User: Which surface of the DUF1667 domain-containing protein from Thomasclavelia ramosa does this antibody Fv cover?

Target: MNDMEVIKLTCINCPLGCALEVRYIDEEYVVTGNRCIRGKKYALAEISNPTRILTTTIRVKNSPYMLSVKSNGGIAKDKIFECIQILKEIEVQAPISMNEIIVANILDSGIDIVATKSIGGDELYG

Starting design: VH: QVQLQQPGAELVKPGASVKVSCKASGYNIKISTIYWVKQRPGQGLEWIGRILVFTDKTNYNQKFKGKATLTVDKSSSTAYMQLSSLTSEDSAVYYCAIWIPRLYYILEYWGQGTSVTVSS VL: DIVMTQSQKFMSTSVGDRVSVTCKASQNLGNRLAWYQQKPGQSPKALIYSASSRFSGVPDRFTGSGSGTDFTLTISNVQSEDLAEYFCQQALTYYLTFGAGTKLELK

Modelled complex:
């Protein structure tokens, strides 16, 4: 039983703007709706570049608590590990407000890492 | 405290090169972007280029492509800017400044500046 | 390039006065604008980030305002130590551009 997820795209390689569909059938990606090989190549490249919302925690200076954070958009799947590695190097200082930008434009992605909760100054070690 | 230490002055001959250092202390340089800024006497501030330390990615102001080369030595926490083929137009104060990626492109910490003088 | 325009090169004022330094951007920045102070012989010092937020240690008499393309740095109750040049900087892109600066002079 295959997962019959259908991905719909519009080809940008010519003014015709072919409506493309990509399916995973019998262990291969099948592209339909293309009128030329460029449309097929476009669809396969698009499906092979997925993104994910990054969620993780950040160290807080002088606190037993970690700060929960998320990306405010999709980060390329193959960049997630690097993003986590740089976030491990970061320590923030309270107070922090919900939705505050912790890392702007992480690794030139155009995507920010934002706080998902607040941490007040009274939640620190003494 | 974050500090950026630069040499105070460099005197160089036309056509030569100079390499200006910027040593960071009190901060994990790996998570920063180092910016370099030129200021000629009585003139404003001009961005030269930046180096994203984590990836070693560089971007240059088009005006300085071929003139400036930016590098970083992570083990010594020292950034470098090399200026090549020096002319009198390159005589200026050169600052390194650090962007810590919490604030959009705000240069929070600045070195004291290096005065480069090009004369024969 | 995003062009930053500070139309006043020099401004004269007196201690205790209120002065406003203006900055106009060629593109909408939202609030991504910084202000710097530079005293003679010194490196620039960051005063304001995100158009209106003061860095720690910056006196309350420094107020940033504006958004989009029009920004103002207001110094109330001007002090003699405020004699400096003031630069705006767009913080929207990594390709930094600065205003030409406004020199504040005491009468």
């Amino acid at each position: 039983m295959n997962d019959m997820e259908v991905i719909k795209l519009t080809c940008i390689n010519c003014p015709l703007g072919c409506a493309l569909e990509v399916r995973y059938i019998d262990e291969e990606y099948v592209v339909t709706g293309n009128r030329c090989i460029r449309g097929k190549k476009y669809a396969l490249a698009e499906i092979s570049n997925p993104t994910r919302i990054l969620t993780t925690t950040i160290r807080v200076k002088n606190s037993p608590y970690m700060l929960s954070v998320k990306s405010n958009g999709g980060i390329a799947k193959d960049k997630i590990f690097e993003c986590i590695q740089i976030l491990k190097e970061i320590e923030v200082q309270a107070p922090i407000s919900m939705n505050e930008i912790i890392v702007a434009n992480i690794l030139d992605s155009g995507i920010d890492i934002v706080a998902t909760k607040s941490i007040g100054g009274d939640e620190l070690y003494g | 405290q974050v500090q950026l230490q630069q040499p105070g002055a460099e005197l160089v001959k036309p056509g030569a090169s100079v390499k200006v250092s910027c040593k960071a202390s009190g901060y994990n340089i790996k998570i920063s972007t180092i910016y370099w800024v030129k200021q000629r006497p009585g003139q404003g501030l001009e961005w030269i280029g930046r180096i994203l330390v984590f990836t070693d990615k560089t971007n240059y102001n088009q005006k300085f492509k071929g003139k400036a080369t930016l590098t970083v030595d992570k083990s010594s926490s020292t950034a470098y800017m090399q200026l090549s083929s020096l002319t009198s137009e390159d005589s200026a104060v050169y600052y390194c400044a650090i962007w810590i990626p919490r604030l959009y492109y705000i240069l929070e910490y600045w070195g004291q500046g290096t005065s480069v003088t090009v004369s024969s | 390039d995003i062009v930053m325009t500070q139309s006043q090169k020099f401004m004269s004022t007196s201690v205790g006065d209120r002065v406003s330094v203006t900055c106009k951007a060629s593109q909408n920045l939202g609030n991504r604008l910084a202000w710097y102070q530079q005293k003679p012989g010194q490196s620039p010092k960051a005063l304001i980030y995100s158009a209106s937020s003061r860095f720690s240690g910056v006196p309350d008499r420094f107020t940033g305002s504006g958004s989009g393309t029009d920004f103002t740095l207001t110094i109330s109750n001007v002090q003699s130590e405020d004699l400096a040049e003031y630069f705006c900087q767009q913080a929207l892109t990594y390709y930094l551009t600065f205003g030409a600066g406004t020199k504040l002079e005491l009468k």

Advisor: It covers a helical stretch from Glu82 to Glu89, neighbouring Ile90, and a mostly loop region from Glu100 to Asp112. Structures and outcomes here are all computed from modelled interfaces, not measured. H: and L: mark the antibody's heavy and light chains, each numbered sequentially; unprefixed residues are the target's.

User: The first step is H:arginine 102 to tyrosine. The arginine, in CDR-H3, forms a salt bridge with Glu100. What is your verdict?

Advisor: Unfavourable; predicted binding goes down. No reliable bound arrangement emerges. Tyrosine cannot form a salt bridge, but whether that is the cause is unclear.

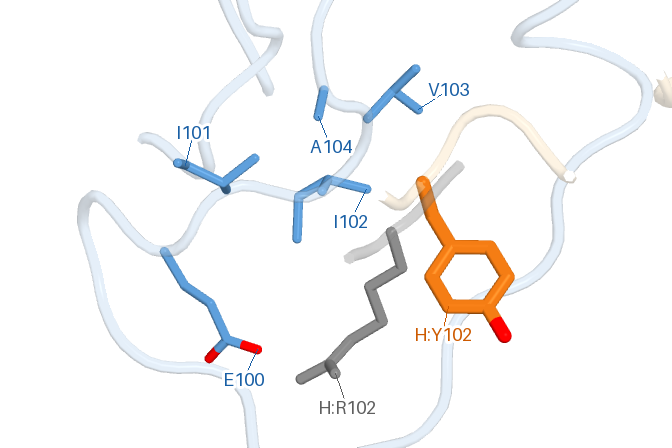
H:arginine 102 to tyrosine near Glu100 through Ala104, with the old side chain gray, the new one orange and target residues blue. In every panel, a dashed line is a polar contact in that particular model; the description keeps to bonds found in a majority of the models.

User: H:Asn28, in CDR-H1, hydrogen-bonds to Glu89. Choose a label for H:asparagine 28 to aspartate.

Advisor: Detrimental, by prediction, and the antibody's placement becomes uncertain. Aspartate probably suffers from losing the hydrogen-bond donor and bringing negative charge near a glutamate.

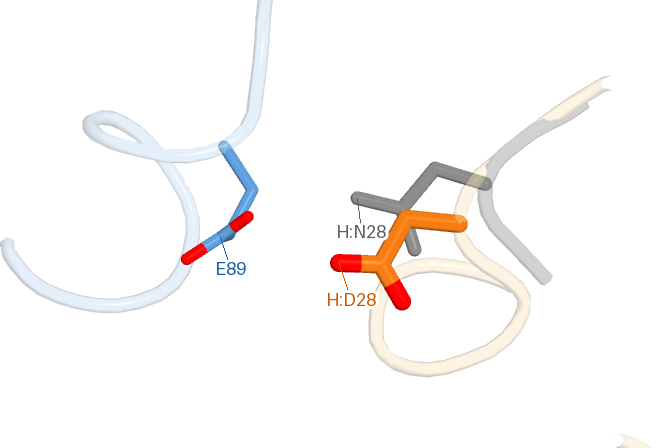
H:asparagine 28 to aspartate beside Glu89.

User: H:Trp99, in CDR-H3, grazes Ala104. Does H:tryptophan 99 to glutamine give the target a stronger partner?

Advisor: Yes, a stronger predicted partner, and it becomes the running best. Glutamine makes no lasting target contact, while H:Phe54 gains Glu82 and H:Arg102 loses its salt bridge. Removing the bulky ring may let the loops settle differently.

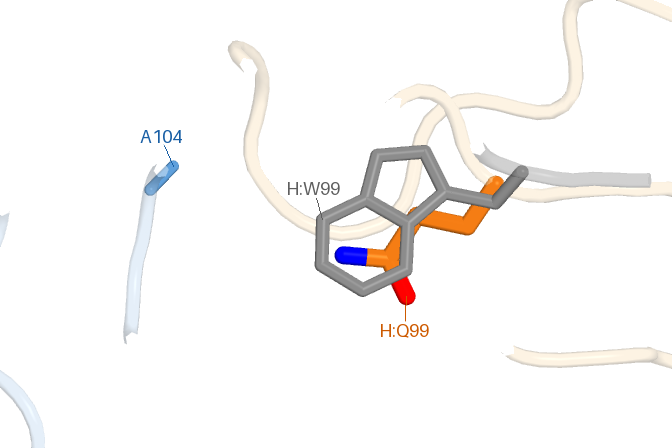
H:tryptophan 99 to glutamine near Ala104.

User: H:Phe54, in CDR-H2, lies against Glu82, Gln85, Ile86 and Leu107. Your verdict on H:phenylalanine 54 to isoleucine?

Advisor: Neutral; predicted binding is flat, so phenylalanine stays. Isoleucine reaches only Ile86. H:Ile31 loses Ile86 and H:Lys57 its salt bridge to Asp108, while H:Tyr105 gains a hydrogen bond to Asp108. The contacts don't readily explain the tie.

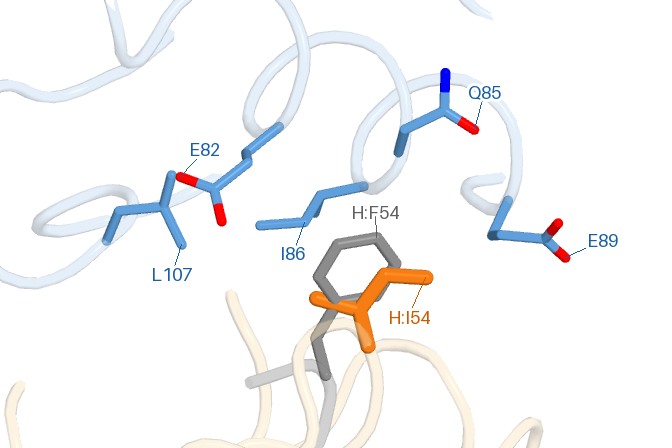
H:phenylalanine 54 to isoleucine among Glu82, Gln85, Ile86, Glu89 and Leu107.

User: H:Tyr104, in CDR-H3, rests on Ala104, Asn105 and Asp112, and hydrogen-bonds to that aspartate. How would you label H:tyrosine 104 to phenylalanine?

Advisor: Detrimental in the prediction, with no dependable model of the complex. Only the hydroxyl is removed, which suggests that its bond to Asp112 matters.

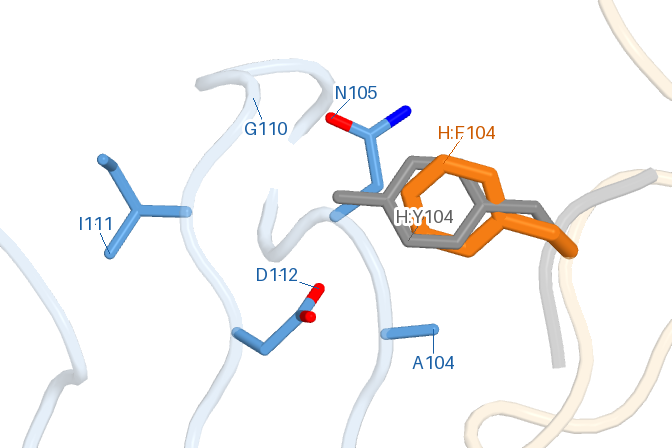
H:tyrosine 104 to phenylalanine near Ala104, Asn105 and Asp112.

User: H:Lys57, in CDR-H2, forms a salt bridge with Asp108. Does H:lysine 57 to serine make a stronger partner?

Advisor: No, an equivalent one is predicted, and lysine stays. Serine makes no consistent contact. The bridge seems dispensable, perhaps because H:Arg50 also pairs with Asp108.

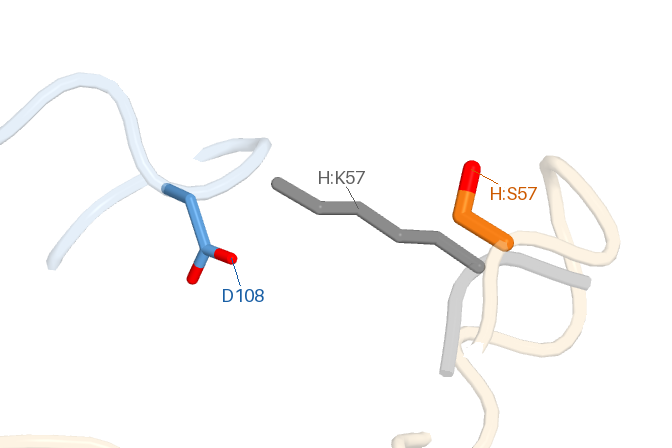
H:lysine 57 to serine near Asp108.

User: H:Leu103, in CDR-H3, just brushes Ala104. What verdict would you give H:leucine 103 to valine?

Advisor: Neutral; computed binding is flat, and leucine stays. Valine brushes Ala104 too, so the extra length probably adds little.

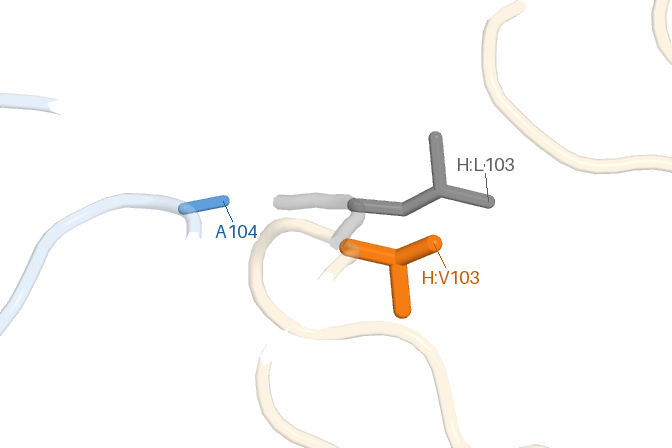
H:leucine 103 to valine beside Ala104.

User: H:Phe54 still spans Glu82, Gln85, Ile86 and Leu107. Which label fits H:phenylalanine 54 to methionine?

Advisor: Detrimental, as modelled. Methionine retains only Ile86, and H:Ile31 loses that residue, though H:Tyr105 gains a hydrogen bond to Asp108. A flexible chain may replace a broad ring poorly, but isoleucine lost similar contacts and tied, so the explanation is incomplete.

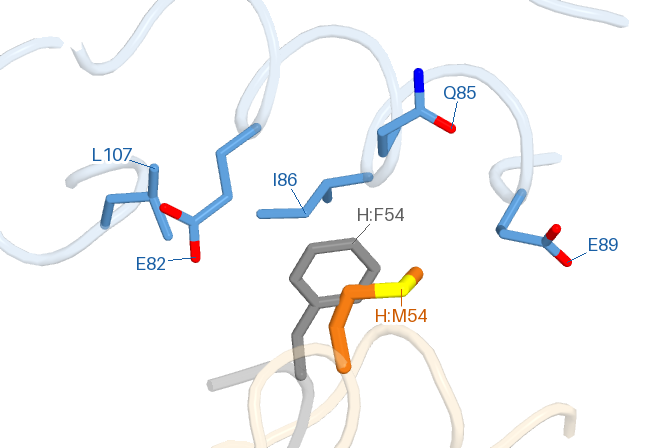
H:phenylalanine 54 to methionine among Glu82, Gln85, Ile86, Glu89 and Leu107.

User: H:Thr55, in CDR-H2, has only glancing contact with Glu82 and Leu107. Does H:threonine 55 to leucine yield a stronger partner?

Advisor: Yes, a stronger one by prediction, and it joins H:Gln99 in the running best. The new leucine nestles against Leu107, and H:Leu52 now does too. Together they probably shield that hydrophobic side chain from water better than the short, polar threonine allowed.

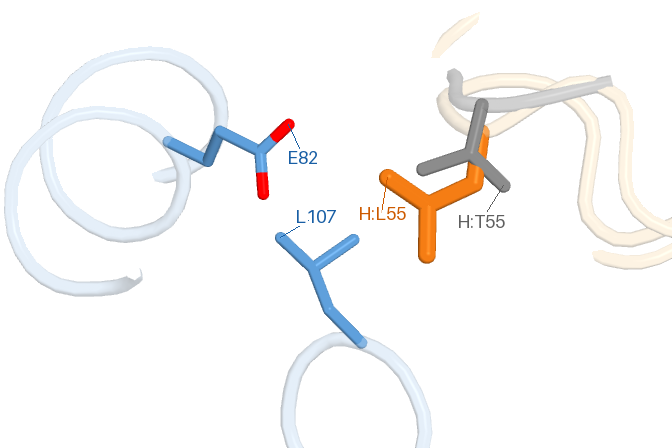
H:threonine 55 to leucine near Glu82 and Leu107.

User: H:Pro101, in CDR-H3, sits against Ile90 and Val103, and its backbone hydrogen-bonds to that of Ala104. Your verdict on H:proline 101 to leucine?

Advisor: Favourable; predicted binding rises sharply, and the mutation is carried forward. Leucine keeps Ile90 and the backbone bond but loses Val103, while H:Tyr104 loses a hydrogen bond to the Asn105 backbone. Those contacts don't explain the gain. Leucine may fit Ile90 better, or the loop may relax without proline's ring.

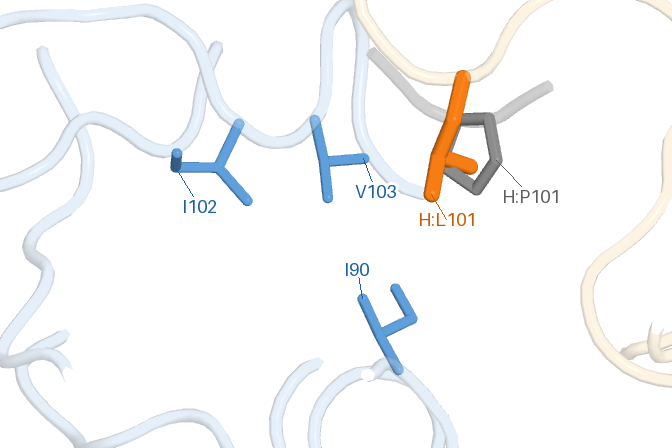
H:proline 101 to leucine near Ile90, Ile102 and Val103.

User: H:Ile31, in CDR-H1, is tucked against Ile86, Glu89 and Ile90. Choose a label for H:isoleucine 31 to methionine.

Advisor: Strongly detrimental, by prediction. Methionine keeps Glu89 and Ile90 but misses Ile86. H:Asn28 also loses its bond to the Glu89 backbone, and H:Phe54 loses Gln85. The longer, unbranched chain probably disturbs the fit along the helix.

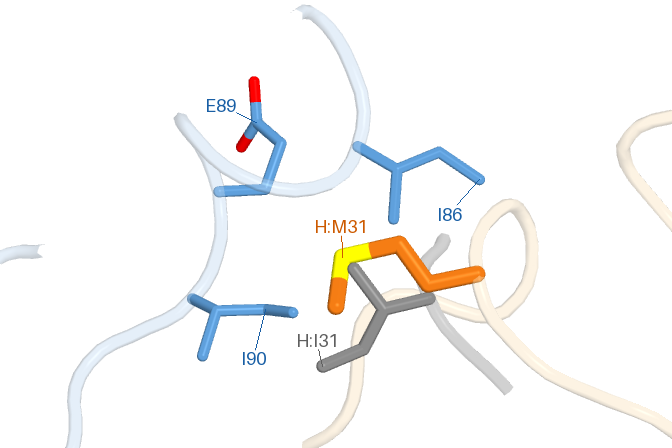
H:isoleucine 31 to methionine against Ile86, Glu89 and Ile90.

User: Starting from the same isoleucine and its contacts, does H:isoleucine 31 to valine give a stronger partner?

Advisor: No, an equivalent one is expected, so isoleucine stays. Valine preserves the contacts with Ile86, Glu89 and Ile90. Both residues branch next to the backbone, unlike methionine, suggesting that this compact shape suits the site.

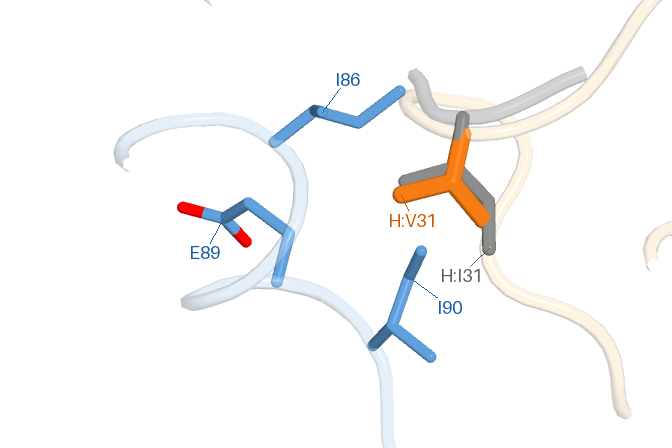
H:isoleucine 31 to valine against Ile86, Glu89 and Ile90.

User: L:Tyr95, in CDR-L3, has no persistent contact with the target. What about L:tyrosine 95 to leucine?

Advisor: Neutral; predicted binding is flat, and tyrosine stays. Leucine doesn't engage the target either, so the position probably lies outside the interface.

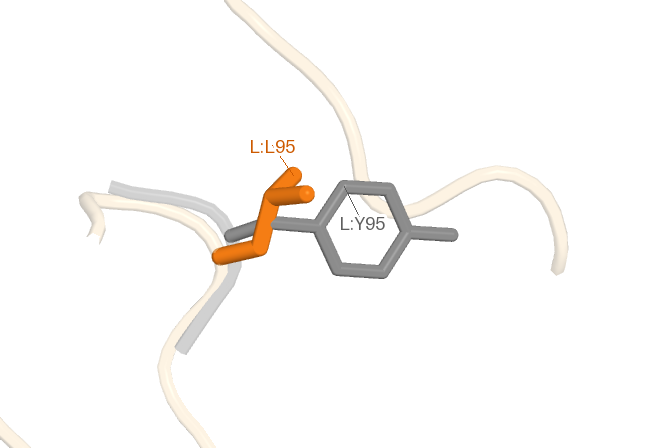
L:tyrosine 95 to leucine, with no target residue close enough to draw.

User: H:Leu103 still only skims Ala104. How would you label H:leucine 103 to phenylalanine?

Advisor: Detrimental, as computed. The ring also just skims Ala104, and H:Arg102 regains its salt bridge with Glu100, so the contacts don't account for the drop. Since valine was tolerated, extra bulk may crowd the loop.

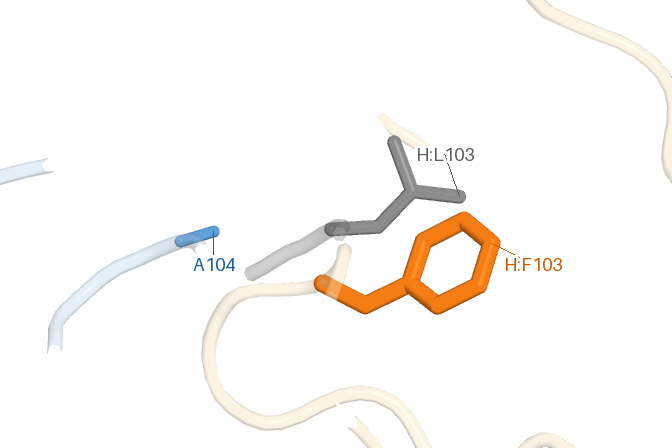
H:leucine 103 to phenylalanine beside Ala104.

User: With H:Leu55 and H:Leu101 now present, H:Phe54 still covers Glu82, Gln85, Ile86 and Leu107. Does H:phenylalanine 54 to isoleucine make a stronger partner here?

Advisor: No, a much weaker predicted one. Isoleucine touches Ile86 and Glu89, H:Ile31 loses Ile86, and both H:Leu52 and H:Leu55 come off Leu107. H:Leu55 gains Glu82 and H:Tyr105 a hydrogen bond to Asp108, evidently without compensating. The ring may support the leucine cluster, which did not exist when this mutation was neutral.

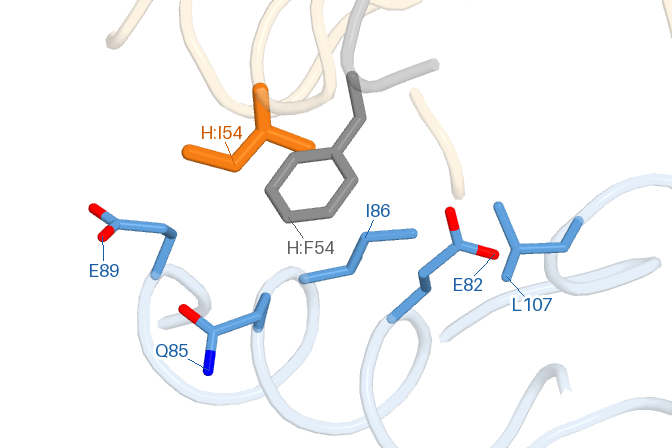
H:phenylalanine 54 to isoleucine among Glu82, Gln85, Ile86, Glu89 and Leu107.

User: H:Val53, in CDR-H2, makes no regular target contact. Your verdict on H:valine 53 to proline?

Advisor: Unfavourable; predicted binding falls steeply. Proline stays clear of the target too, but H:Leu52 loses Leu107 and H:Asn28 its bond to the Glu89 backbone. Proline's restricted backbone probably reshapes the loop and shifts its neighbours.

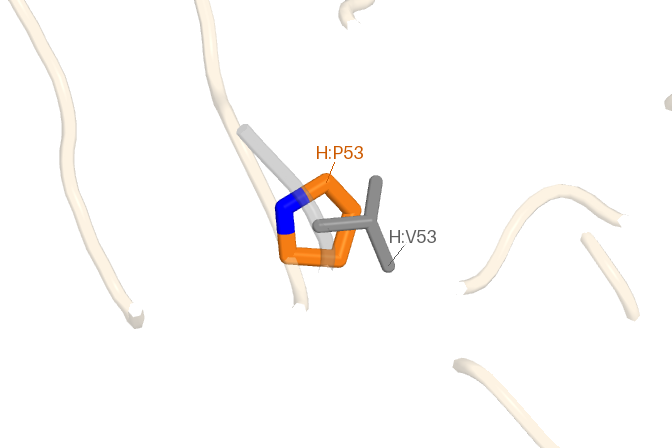
H:valine 53 to proline, with no target residue close enough to draw.

User: H:Thr33, in CDR-H1, has no stable hold on the target. Which label fits H:threonine 33 to tyrosine?

Advisor: Detrimental, by prediction. Tyrosine grazes Asp108, H:Tyr105 gains a hydrogen bond there, and H:Leu55 gains Glu82. However, H:Ile31 loses Ile86, and H:Leu52 and H:Phe54 lose Leu107. The large ring may push these hydrophobic contacts apart.

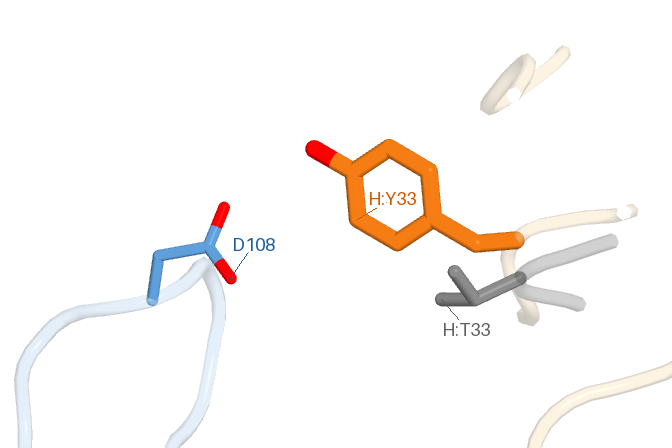
H:threonine 33 to tyrosine near Asp108.

User: Which design is best overall?

Advisor: The one combining H:tryptophan 99 to glutamine, H:threonine 55 to leucine and H:proline 101 to leucine. It is predicted to bind far better than the start, with a confidently modelled interface.

Final design: VH: QVQLQQPGAELVKPGASVKVSCKASGYNIKISTIYWVKQRPGQGLEWIGRILVFLDKTNYNQKFKGKATLTVDKSSSTAYMQLSSLTSEDSAVYYCAIQILRLYYILEYWGQGTSVTVSS VL: DIVMTQSQKFMSTSVGDRVSVTCKASQNLGNRLAWYQQKPGQSPKALIYSASSRFSGVPDRFTGSGSGTDFTLTISNVQSEDLAEYFCQQALTYYLTFGAGTKLELK

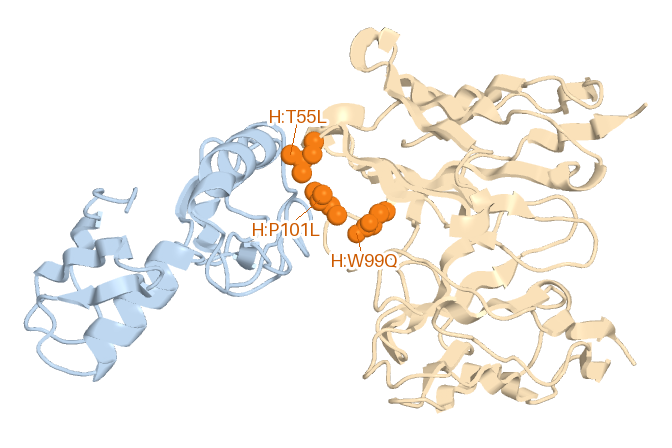
The whole final complex, target pale blue and binder pale orange, with side chains that differ from the start as orange spheres.

User: What does this target want from a binder?

Advisor: The predictions favour hydrophobic cover over Ile86, Ile90 and Leu107. That means isoleucine or valine at H:31, phenylalanine at H:54 spanning the helix and Leu107, H:Leu52 and H:Leu55 alongside it, and H:Leu101 against Ile90 with its backbone bonded to Ala104. Behind the interface, they prefer glutamine to tryptophan at H:99.

Among polar contacts, they favour the H:Tyr104 hydroxyl for Asp112 and the neutral H:Asn28 for the Glu89 backbone. H:Arg50 pairing with Asp108 and H:Tyr105 bonding to Asn105 are present but untested. The salt bridges from H:Lys57 and H:Arg102 appear dispensable, although tyrosine at H:102 fares worse than arginine.

They disfavour negative charge at H:28, methionine at H:31, proline at H:53, aromatic bulk at H:33 or H:103, and replacing the H:Phe54 ring with an aliphatic chain, especially once the leucines surround Leu107.